# Fitting a minibinder to an anti-sigma factor antagonist

How should a binder cover a surface where greasy side chains lie among small hydroxyl groups and positively charged arginines? This largely helical site on an anti-sigma factor antagonist from Nonomuraea poses that problem, since shielding nonpolar atoms from water can also strip polar neighbors of their partners. All structures and outcomes described here are computed predictions about the interface, not measurements.

Target sequence: MNDSALIVGVSEEHGVLVVRLAGDLSWDNMTRWRSWLDTHLATDAKMPVLIDLSALAFLDSSGLASLITAHQRLQRAGVAMAFLHPGAPVTRWLRITGLEAHLPIFDTMDAAIPAVSSPPPPAWPRP

Starting minibinder sequence: RRRRRRAHYDRDDPEFQELAEEEDRKLERAIRRMERGEADEAVRREYLIAQLLLDVKDEDPDAFVDLYEFFEERAQ

Predicted complex (target, then binder):
Amino acid sequence: MNDSALIVGVSEEHGVLVVRLAGDLSWDNMTRWRSWLDTHLATDAKMPVLIDLSALAFLDSSGLASLITAHQRLQRAGVAMAFLHPGAPVTRWLRITGLEAHLPIFDTMDAAIPAVSSPPPPAWPRP
Amino acid sequence: RRRRRRAHYDRDDPEFQELAEEEDRKLERAIRRMERGEADEAVRREYLIAQLLLDVKDEDPDAFVDLYEFFEERAQ
């Protein structure tokens, strides 16, 4: 998906689906972004996902909420997701809220790939 | 402190709505504090957390409850 405010690039690297975000992730593009997520991050694929935030220029609370809900949705399905190389806008959000302990965040691809290739934490609650 | 919520919520669930209304009140209190010039780090953190939770609420009620519990435990 590409619109004037958000560009989404996808590649597969070492058995991991890498989703690169550039531009703005904000309230203005949430309908399109959520639709993209539903279409491309279907839980039946089981491939780990890495969201590359290094080129993201702007993020509001709606954008952050979309990343958190995507992570939780995949985690409930047993699919690992992590975030790569957040710039200052994302890092500031995470530090102020204390969300660093909730979300798997890495500075480099070399650290991220092994981490998402490990088994995810046990799911709860049990069905 | 309660350890468990239900595994699944919908938007009409009274328990979910009660938690969402509490976050609305927290957001309003944080805004009033900042308008009085009480914008220290703790008030700003409360504002951002409430804003985030309310946006997650619109996305995914189950994620909202999970994240609400995460933040509530850390406030203890």

The 76-residue binder meets the target through its second and third helices and the loop between them. Each variant makes a swap in the baseline, the best design up to that point, and is compared with it.

## Ala7 to Leu

Binder Ala7 lies in a loop near the start of the chain and has no lasting contact with the target. With leucine, predicted binding is about the same, and the baseline stays. The larger side chain finds no steady partner either, which probably explains its lack of effect.

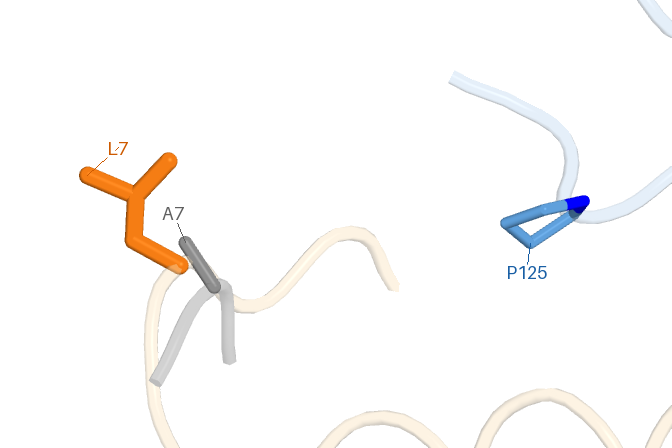
Ala7 to Leu and target Pro125, with the old side chain in gray, the new one in orange and the target in blue. Throughout, dashed lines are the polar contacts of just the one model drawn; the text goes by what most predictions agree on, which may be fewer bonds.

## Glu59 to Asp

Binder Glu59, at the end of helix 2, rests against target Arg34 and Thr69 and forms a salt bridge with that arginine. Shortening it leaves the modelled interaction essentially level, so glutamate stays.

Aspartate keeps those contacts, hydrogen-bonds to Thr69, and engages target Arg73 through a salt bridge and a backbone hydrogen bond. Added polar contacts may gain little when they replace good interactions with water.

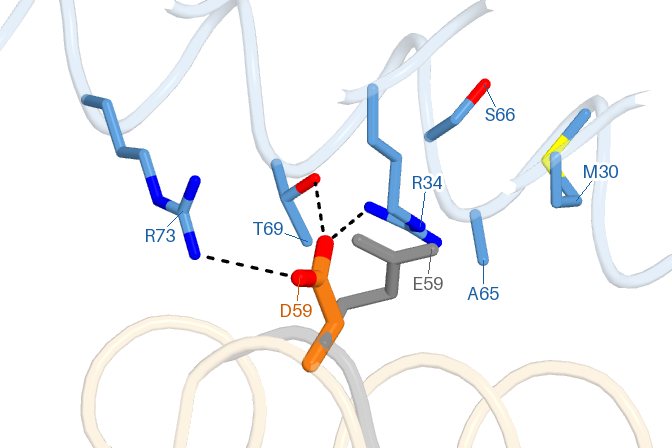
Glu59 to Asp, with target Arg34, Thr69 and Arg73.

## Arg45 to Tyr

In binder helix 2, Arg45 lies against target Ile96 and hydrogen-bonds to its backbone. The tyrosine variant is a much poorer predicted binder and is dropped. It cannot be placed reliably on the target. A rigid ring may be unable to match arginine's long, flexible reach.

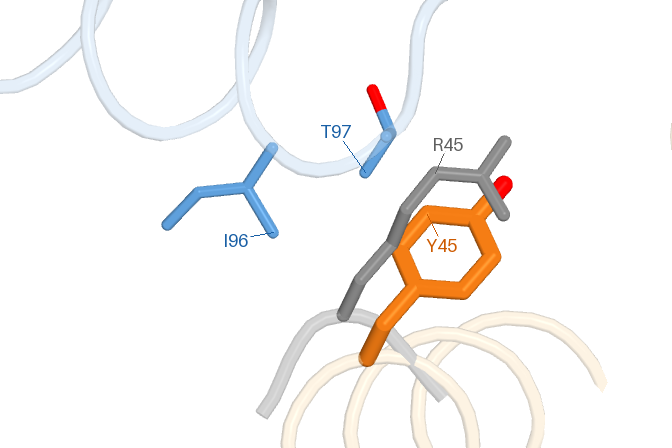
Arg45 to Tyr beside target Ile96 and Thr97.

## Glu59 to Asn

This swap puts a neutral amide where binder Glu59 touches target Thr69 and pairs with Arg34. The modelled interaction gets weaker, and the baseline holds.

Asparagine still touches Arg34 but loses the salt bridge and the Thr69 contact. Elsewhere, binder Asp66 gains a salt bridge to target Arg76, while binder Arg45 loses its hydrogen bond. The likely cost is giving up charge without adding packing in return.

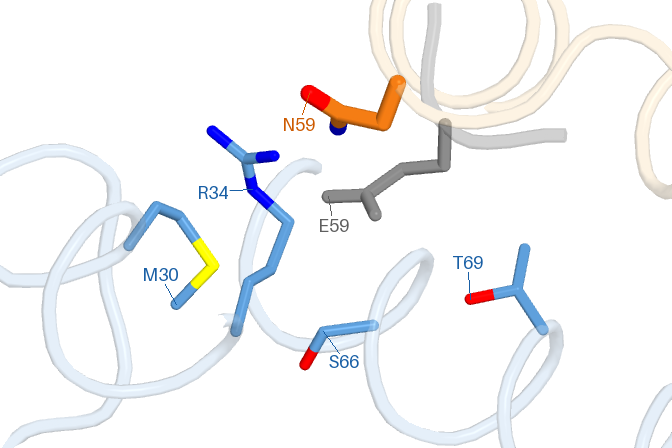
Glu59 to Asn among target Met30, Arg34, Ser66 and Thr69.

## Leu48 to Ala

Binder Leu48, in helix 2, sits against the nonpolar target residues Trp93 and Ile96. Trimming it gives a better predicted binder, and Ala48 enters the baseline.

Alanine reaches both of the same residues, while binder Gln51 leaves target Ser61. Leucine may be bulkier than this spot comfortably allows, so that a methyl group lets the helix settle more favorably.

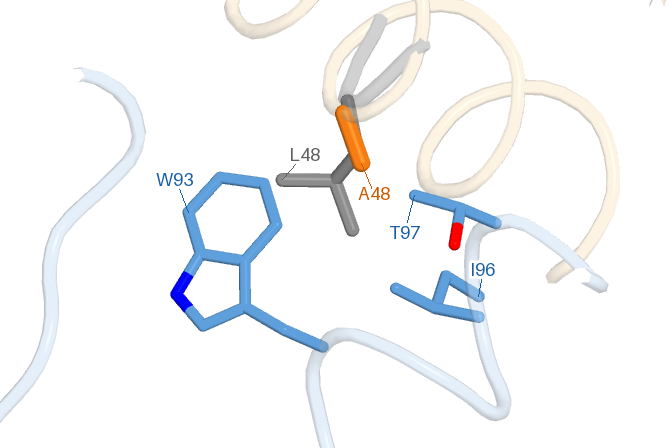
Leu48 to Ala facing target Trp93, Ile96 and Thr97.

## Ala48 to Pro

Proline now replaces the binder alanine that touches target Trp93 and Ile96. Predicted binding falls sharply, so alanine remains. No dependable bound arrangement emerges. Proline lacks the backbone amide hydrogen that a helix uses, and it probably distorts helix 2 where it meets the target.

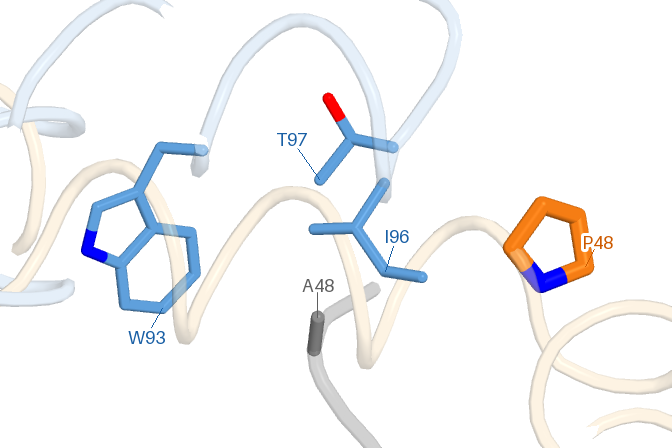
Ala48 to Pro, with the variant laid onto the earlier design's pose beside target Trp93, Ile96 and Thr97.

## Glu41 to Met

Binder Glu41, earlier in helix 2, only grazes target Ile96. The methionine variant is neither a better nor a poorer predicted binder and is not kept. Methionine does make fuller contact with Ile96, but perhaps too near the edge of the interface to matter.

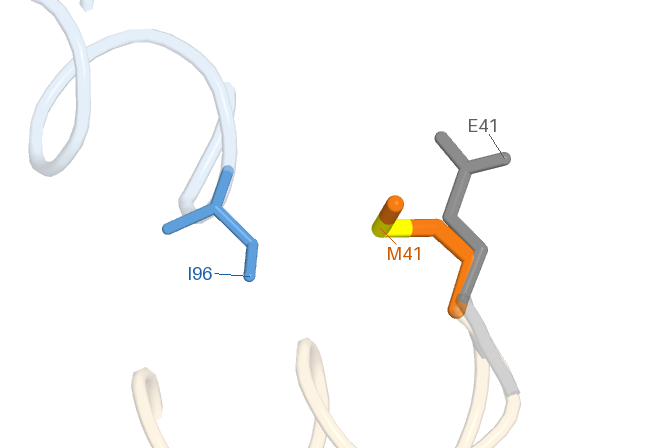
Glu41 to Met next to target Ile96.

## Glu59 to Met

Here a flexible, nonpolar side chain replaces binder Glu59, the neighbor of target Thr69 and salt-bridge partner of Arg34. The modelled interaction gets stronger, and Met59 joins Ala48 in the baseline.

Methionine spreads across target Met30, Arg34, Ser62, Ala65 and Ser66, and its backbone hydrogen-bonds to Arg34. This broad packing plausibly more than repays the lost charge, which asparagine could not do. A position beside an arginine need not be acidic.

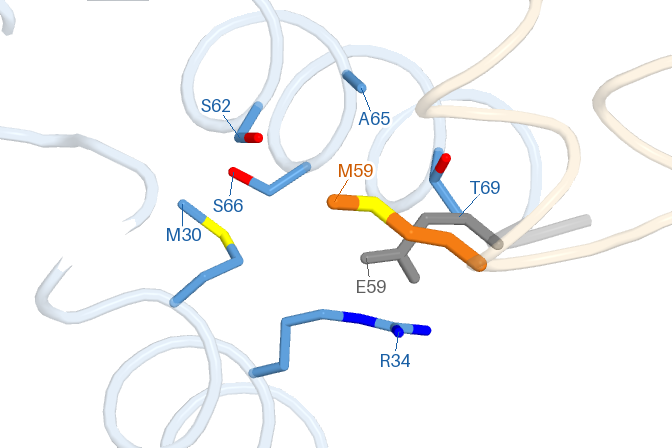
Glu59 to Met among target Met30, Arg34, Ser62, Ala65 and Ser66.

## Asp58 to Pro

Binder Asp58, late in helix 2, makes only glancing contact with target Arg34. Proline yields a far poorer predicted binder with no trustworthy placement, and it is discarded. So slight a contact hardly explains the loss. More likely, proline disturbs the helical turn that carries Met59.

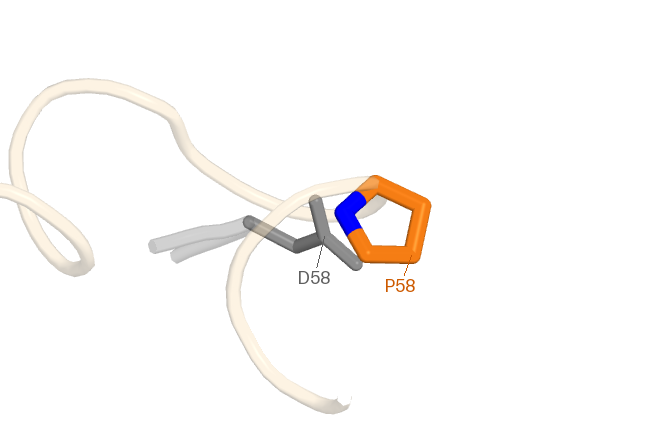
Asp58 to Pro, with no target residue close enough to be drawn.

## Phe71 to Leu

From binder helix 3, Phe71 leans on target Thr97 and Leu99. With leucine the modelled interaction gets weaker, so phenylalanine stays.

Leucine keeps Thr97 but misses Leu99. Binder Gln51 also returns to target Ser61, and binder Met59 loses its backbone hydrogen bond to Arg34. Being nonpolar seems insufficient here without the ring's reach.

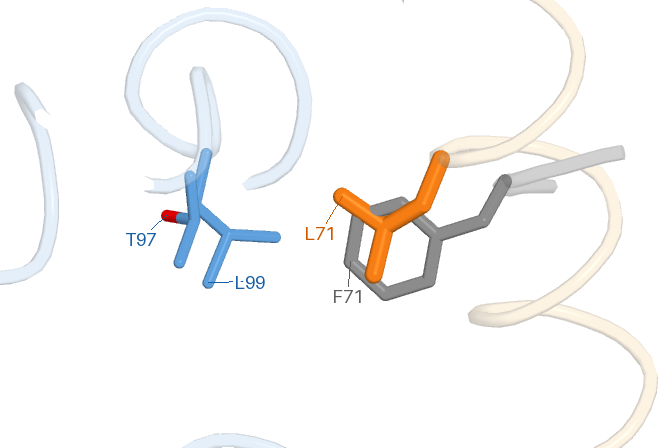
Phe71 to Leu against target Thr97 and Leu99.

## Leu52 to Ser

Binder Leu52, on the contact face of helix 2, nestles against target Leu64 and Ala65. The serine variant is a much poorer predicted binder and is set aside. Its position on the target is uncertain. A small polar group probably leaves this nonpolar patch poorly covered.

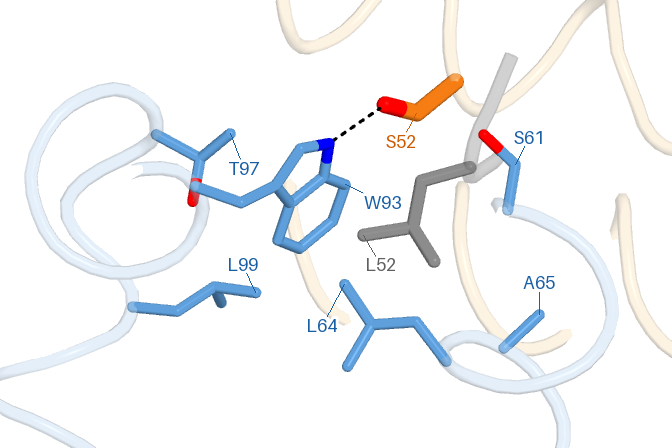
Leu52 to Ser, with target Leu64, Ala65, Trp93 and Leu99.

## Asp55 to Phe

Binder Asp55, a turn further along helix 2, touches target Ser61 and Ser62, hydrogen-bonding to the former and to the backbone of the latter. Phenylalanine weakens the modelled interaction and is not adopted.

The ring touches both serines and reaches target Trp27, but the hydrogen bonds are gone. Either their loss or the added bulk against a polar spot could be responsible.

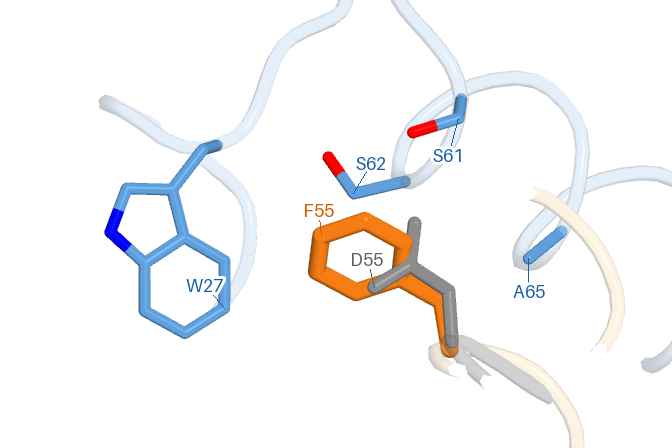
Asp55 to Phe near target Trp27, Ser61 and Ser62.

## Leu52 to Ala

This swap keeps binder position 52 nonpolar while shortening the side chain that meets target Leu64 and Ala65. The modelled interaction gets far weaker, and leucine is retained.

As with serine, no convincing complex emerges, which points to lost volume as the shared cause. The same trimming helps at position 48, so the value of size depends on the local space.

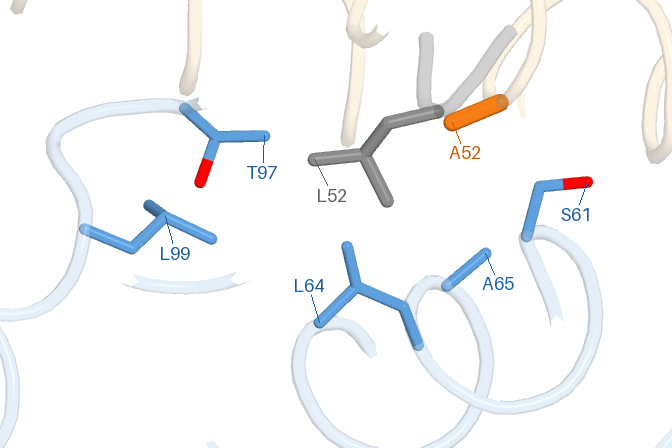
Leu52 to Ala, with target Ser61, Leu64, Ala65 and Leu99.

## Ala48 to Leu

Binder Ala48, against target Trp93 and Ile96, reverts to leucine, this time with Met59 present. The result is a poorer predicted binder, so Ala48 stays.

Leucine touches the same residues, and binder Gln51 again meets target Ser61. The preference for alanine thus holds with either residue at position 59, consistent with a tight local fit.

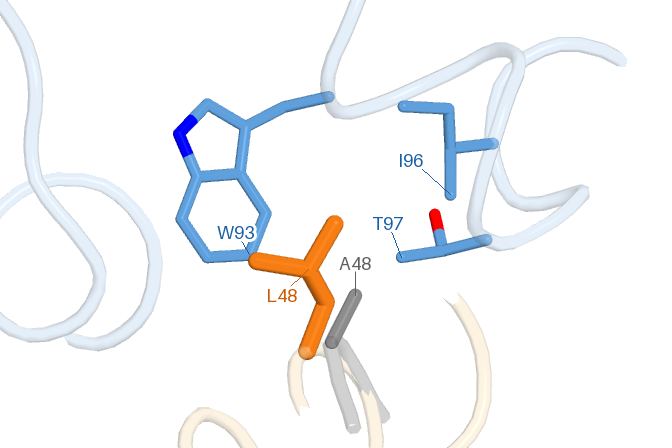
Ala48 to Leu facing target Trp93, Ile96 and Thr97.

## Asp66 to Thr

Binder Asp66, in helix 3, just brushes target Gln72. Threonine makes the modelled interaction much weaker, and the baseline is unchanged.

The new side chain contacts target Thr69 and Gln72, but the whole binder shifts. Its Arg45 moves its packing from target Ile96 to Thr97 and Gly98, its Leu52 trades Ala65 for Ser61, and its Asp55 loses the hydrogen bond to Ser61. A local gain appears to come at the expense of the wider fit.

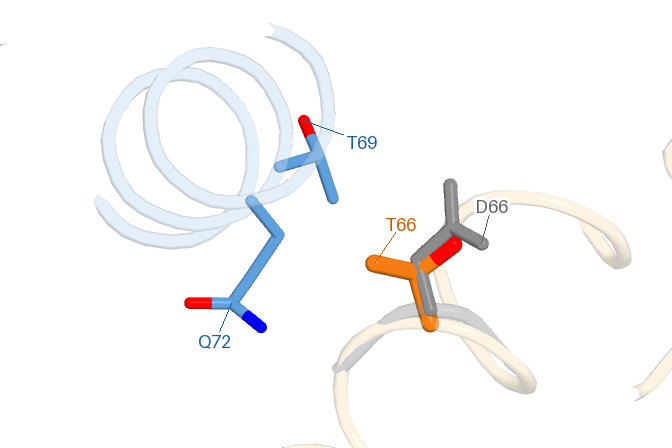
Asp66 to Thr near target Thr69 and Gln72, with the old binder laid onto the new pose.

## Ala63 to Val

Binder Ala63, early in helix 3, scarcely reaches target Thr69, Gln72 and Arg76. The valine variant is a better predicted binder and becomes the baseline, keeping Ala48 and Met59.

Valine sits against Thr69 and Gln72, probably filling a gap with its extra methyl groups. Nearby, binder Met59 gains a backbone hydrogen bond to target Arg73, and binder Asp60 moves from Thr69 to Arg73.

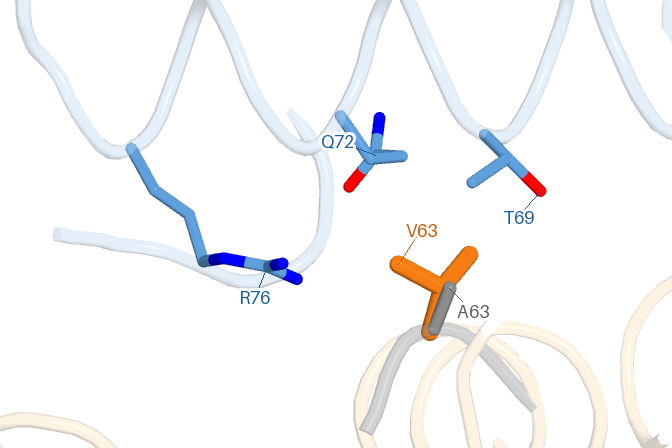
Ala63 to Val beside target Thr69, Gln72 and Arg76.

## Asp55 to Ala

Alanine removes the carboxylate of binder Asp55, which hydrogen-bonds to target Ser61 and Ser62. Predicted binding hardly moves, and aspartate stays.

Alanine only skims the serines and target Ala65, so the hydrogen bonds seem to bring little net benefit. In that light, phenylalanine's penalty more likely comes from its bulk.

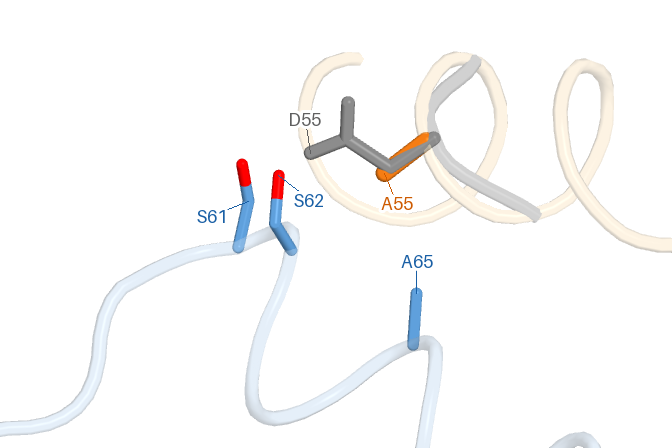
Asp55 to Ala near target Ser61, Ser62 and Ala65.

## Val63 to Thr

Binder Val63 contacts target Thr69 and Gln72, and threonine exchanges one of its methyl groups for a hydroxyl. This variant is a far poorer predicted binder, so valine is kept.

Threonine loses both contacts and only grazes target Arg34 and Ala65. Target Arg73 also loses its hydrogen bond to binder Met59 and its salt bridge to binder Asp60. Since the shapes are similar, the cost of burying a hydroxyl is a plausible cause.

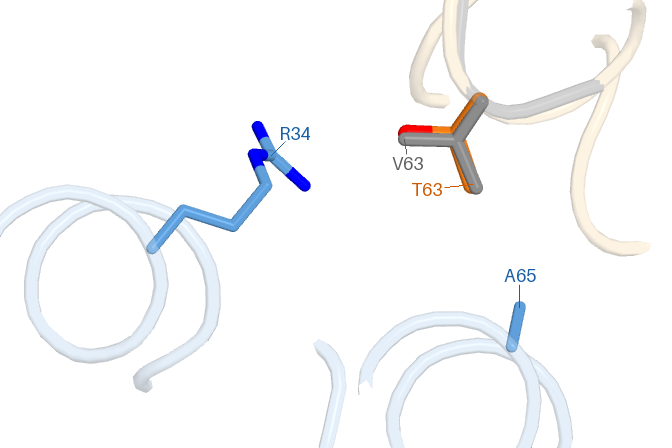
Val63 to Thr with target Arg34 and Ala65, the old binder laid onto the new pose.

## Asp66 to Glu

In the current baseline, binder Asp66 rests against target Pro125. Lengthening it leaves the modelled interaction about as strong, and the swap is not carried forward.

Glutamate instead hydrogen-bonds to target Gln72 and forms a salt bridge with Arg76. Both acids are tolerated where threonine is not, suggesting that negative charge or the absence of branching near the backbone matters.

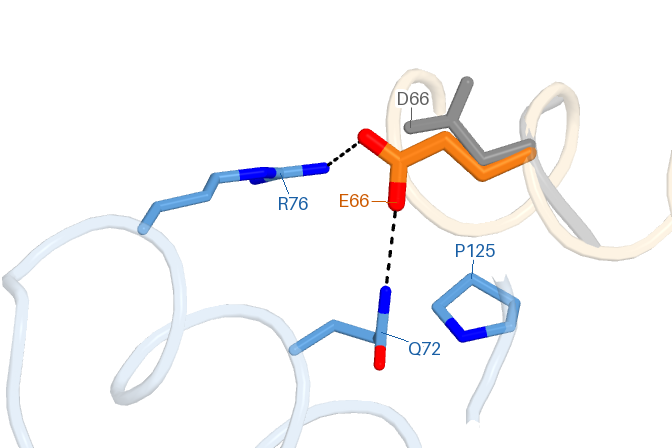
Asp66 to Glu with target Gln72, Arg76 and Pro125.

## Leu48 to Ala, Glu59 to Met and Ala63 to Val together

The best design overall carries these three swaps. It is a far better predicted binder than the start, and its interface is modelled with confidence.

Final sequence: RRRRRRAHYDRDDPEFQELAEEEDRKLERAIRRMERGEADEAVRREYAIAQLLLDVKDMDPDVFVDLYEFFEERAQ

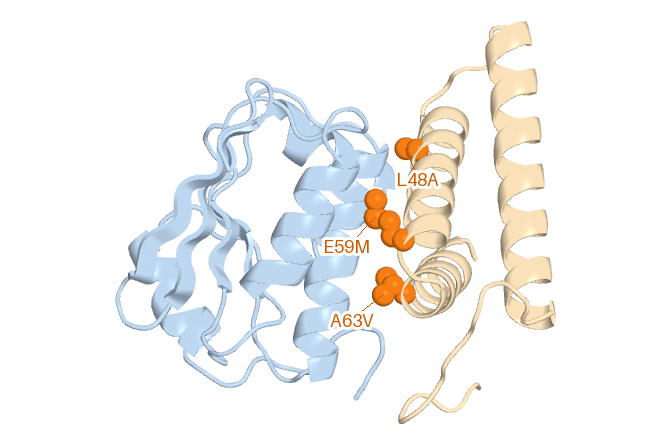
The whole final complex, with the target in pale blue, the binder in pale orange and the side chains that differ from the start as orange spheres.

## What this target wants from a binder

The predictions favor nonpolar side chains sized to each spot. On binder helix 2, that means a small alanine at 48 against target Trp93 and Ile96, a full leucine at 52 against Leu64 and Ala65, and a flexible methionine at 59 between Met30, Arg34 and Ser66. On helix 3, they favor valine at 63 against target Thr69 and Gln72, and phenylalanine at 71 spanning Thr97 and Leu99.

Among the binder's polar positions, they support keeping arginine at 45, beside target Ile96, and an acid at 66. Position 55 accepts aspartate or alanine, and the swaps tried at 7 and 41 make little difference.

The predictions disfavor proline in helix 2, small residues at 52, leucine at 48 or 71, the aromatic rings tried at 45 and 55, asparagine at 59, and threonine at 63 or 66. Extra hydrogen bonds and salt bridges do not by themselves promise stronger predicted binding here, where the gains appear to come mainly from a closer fit.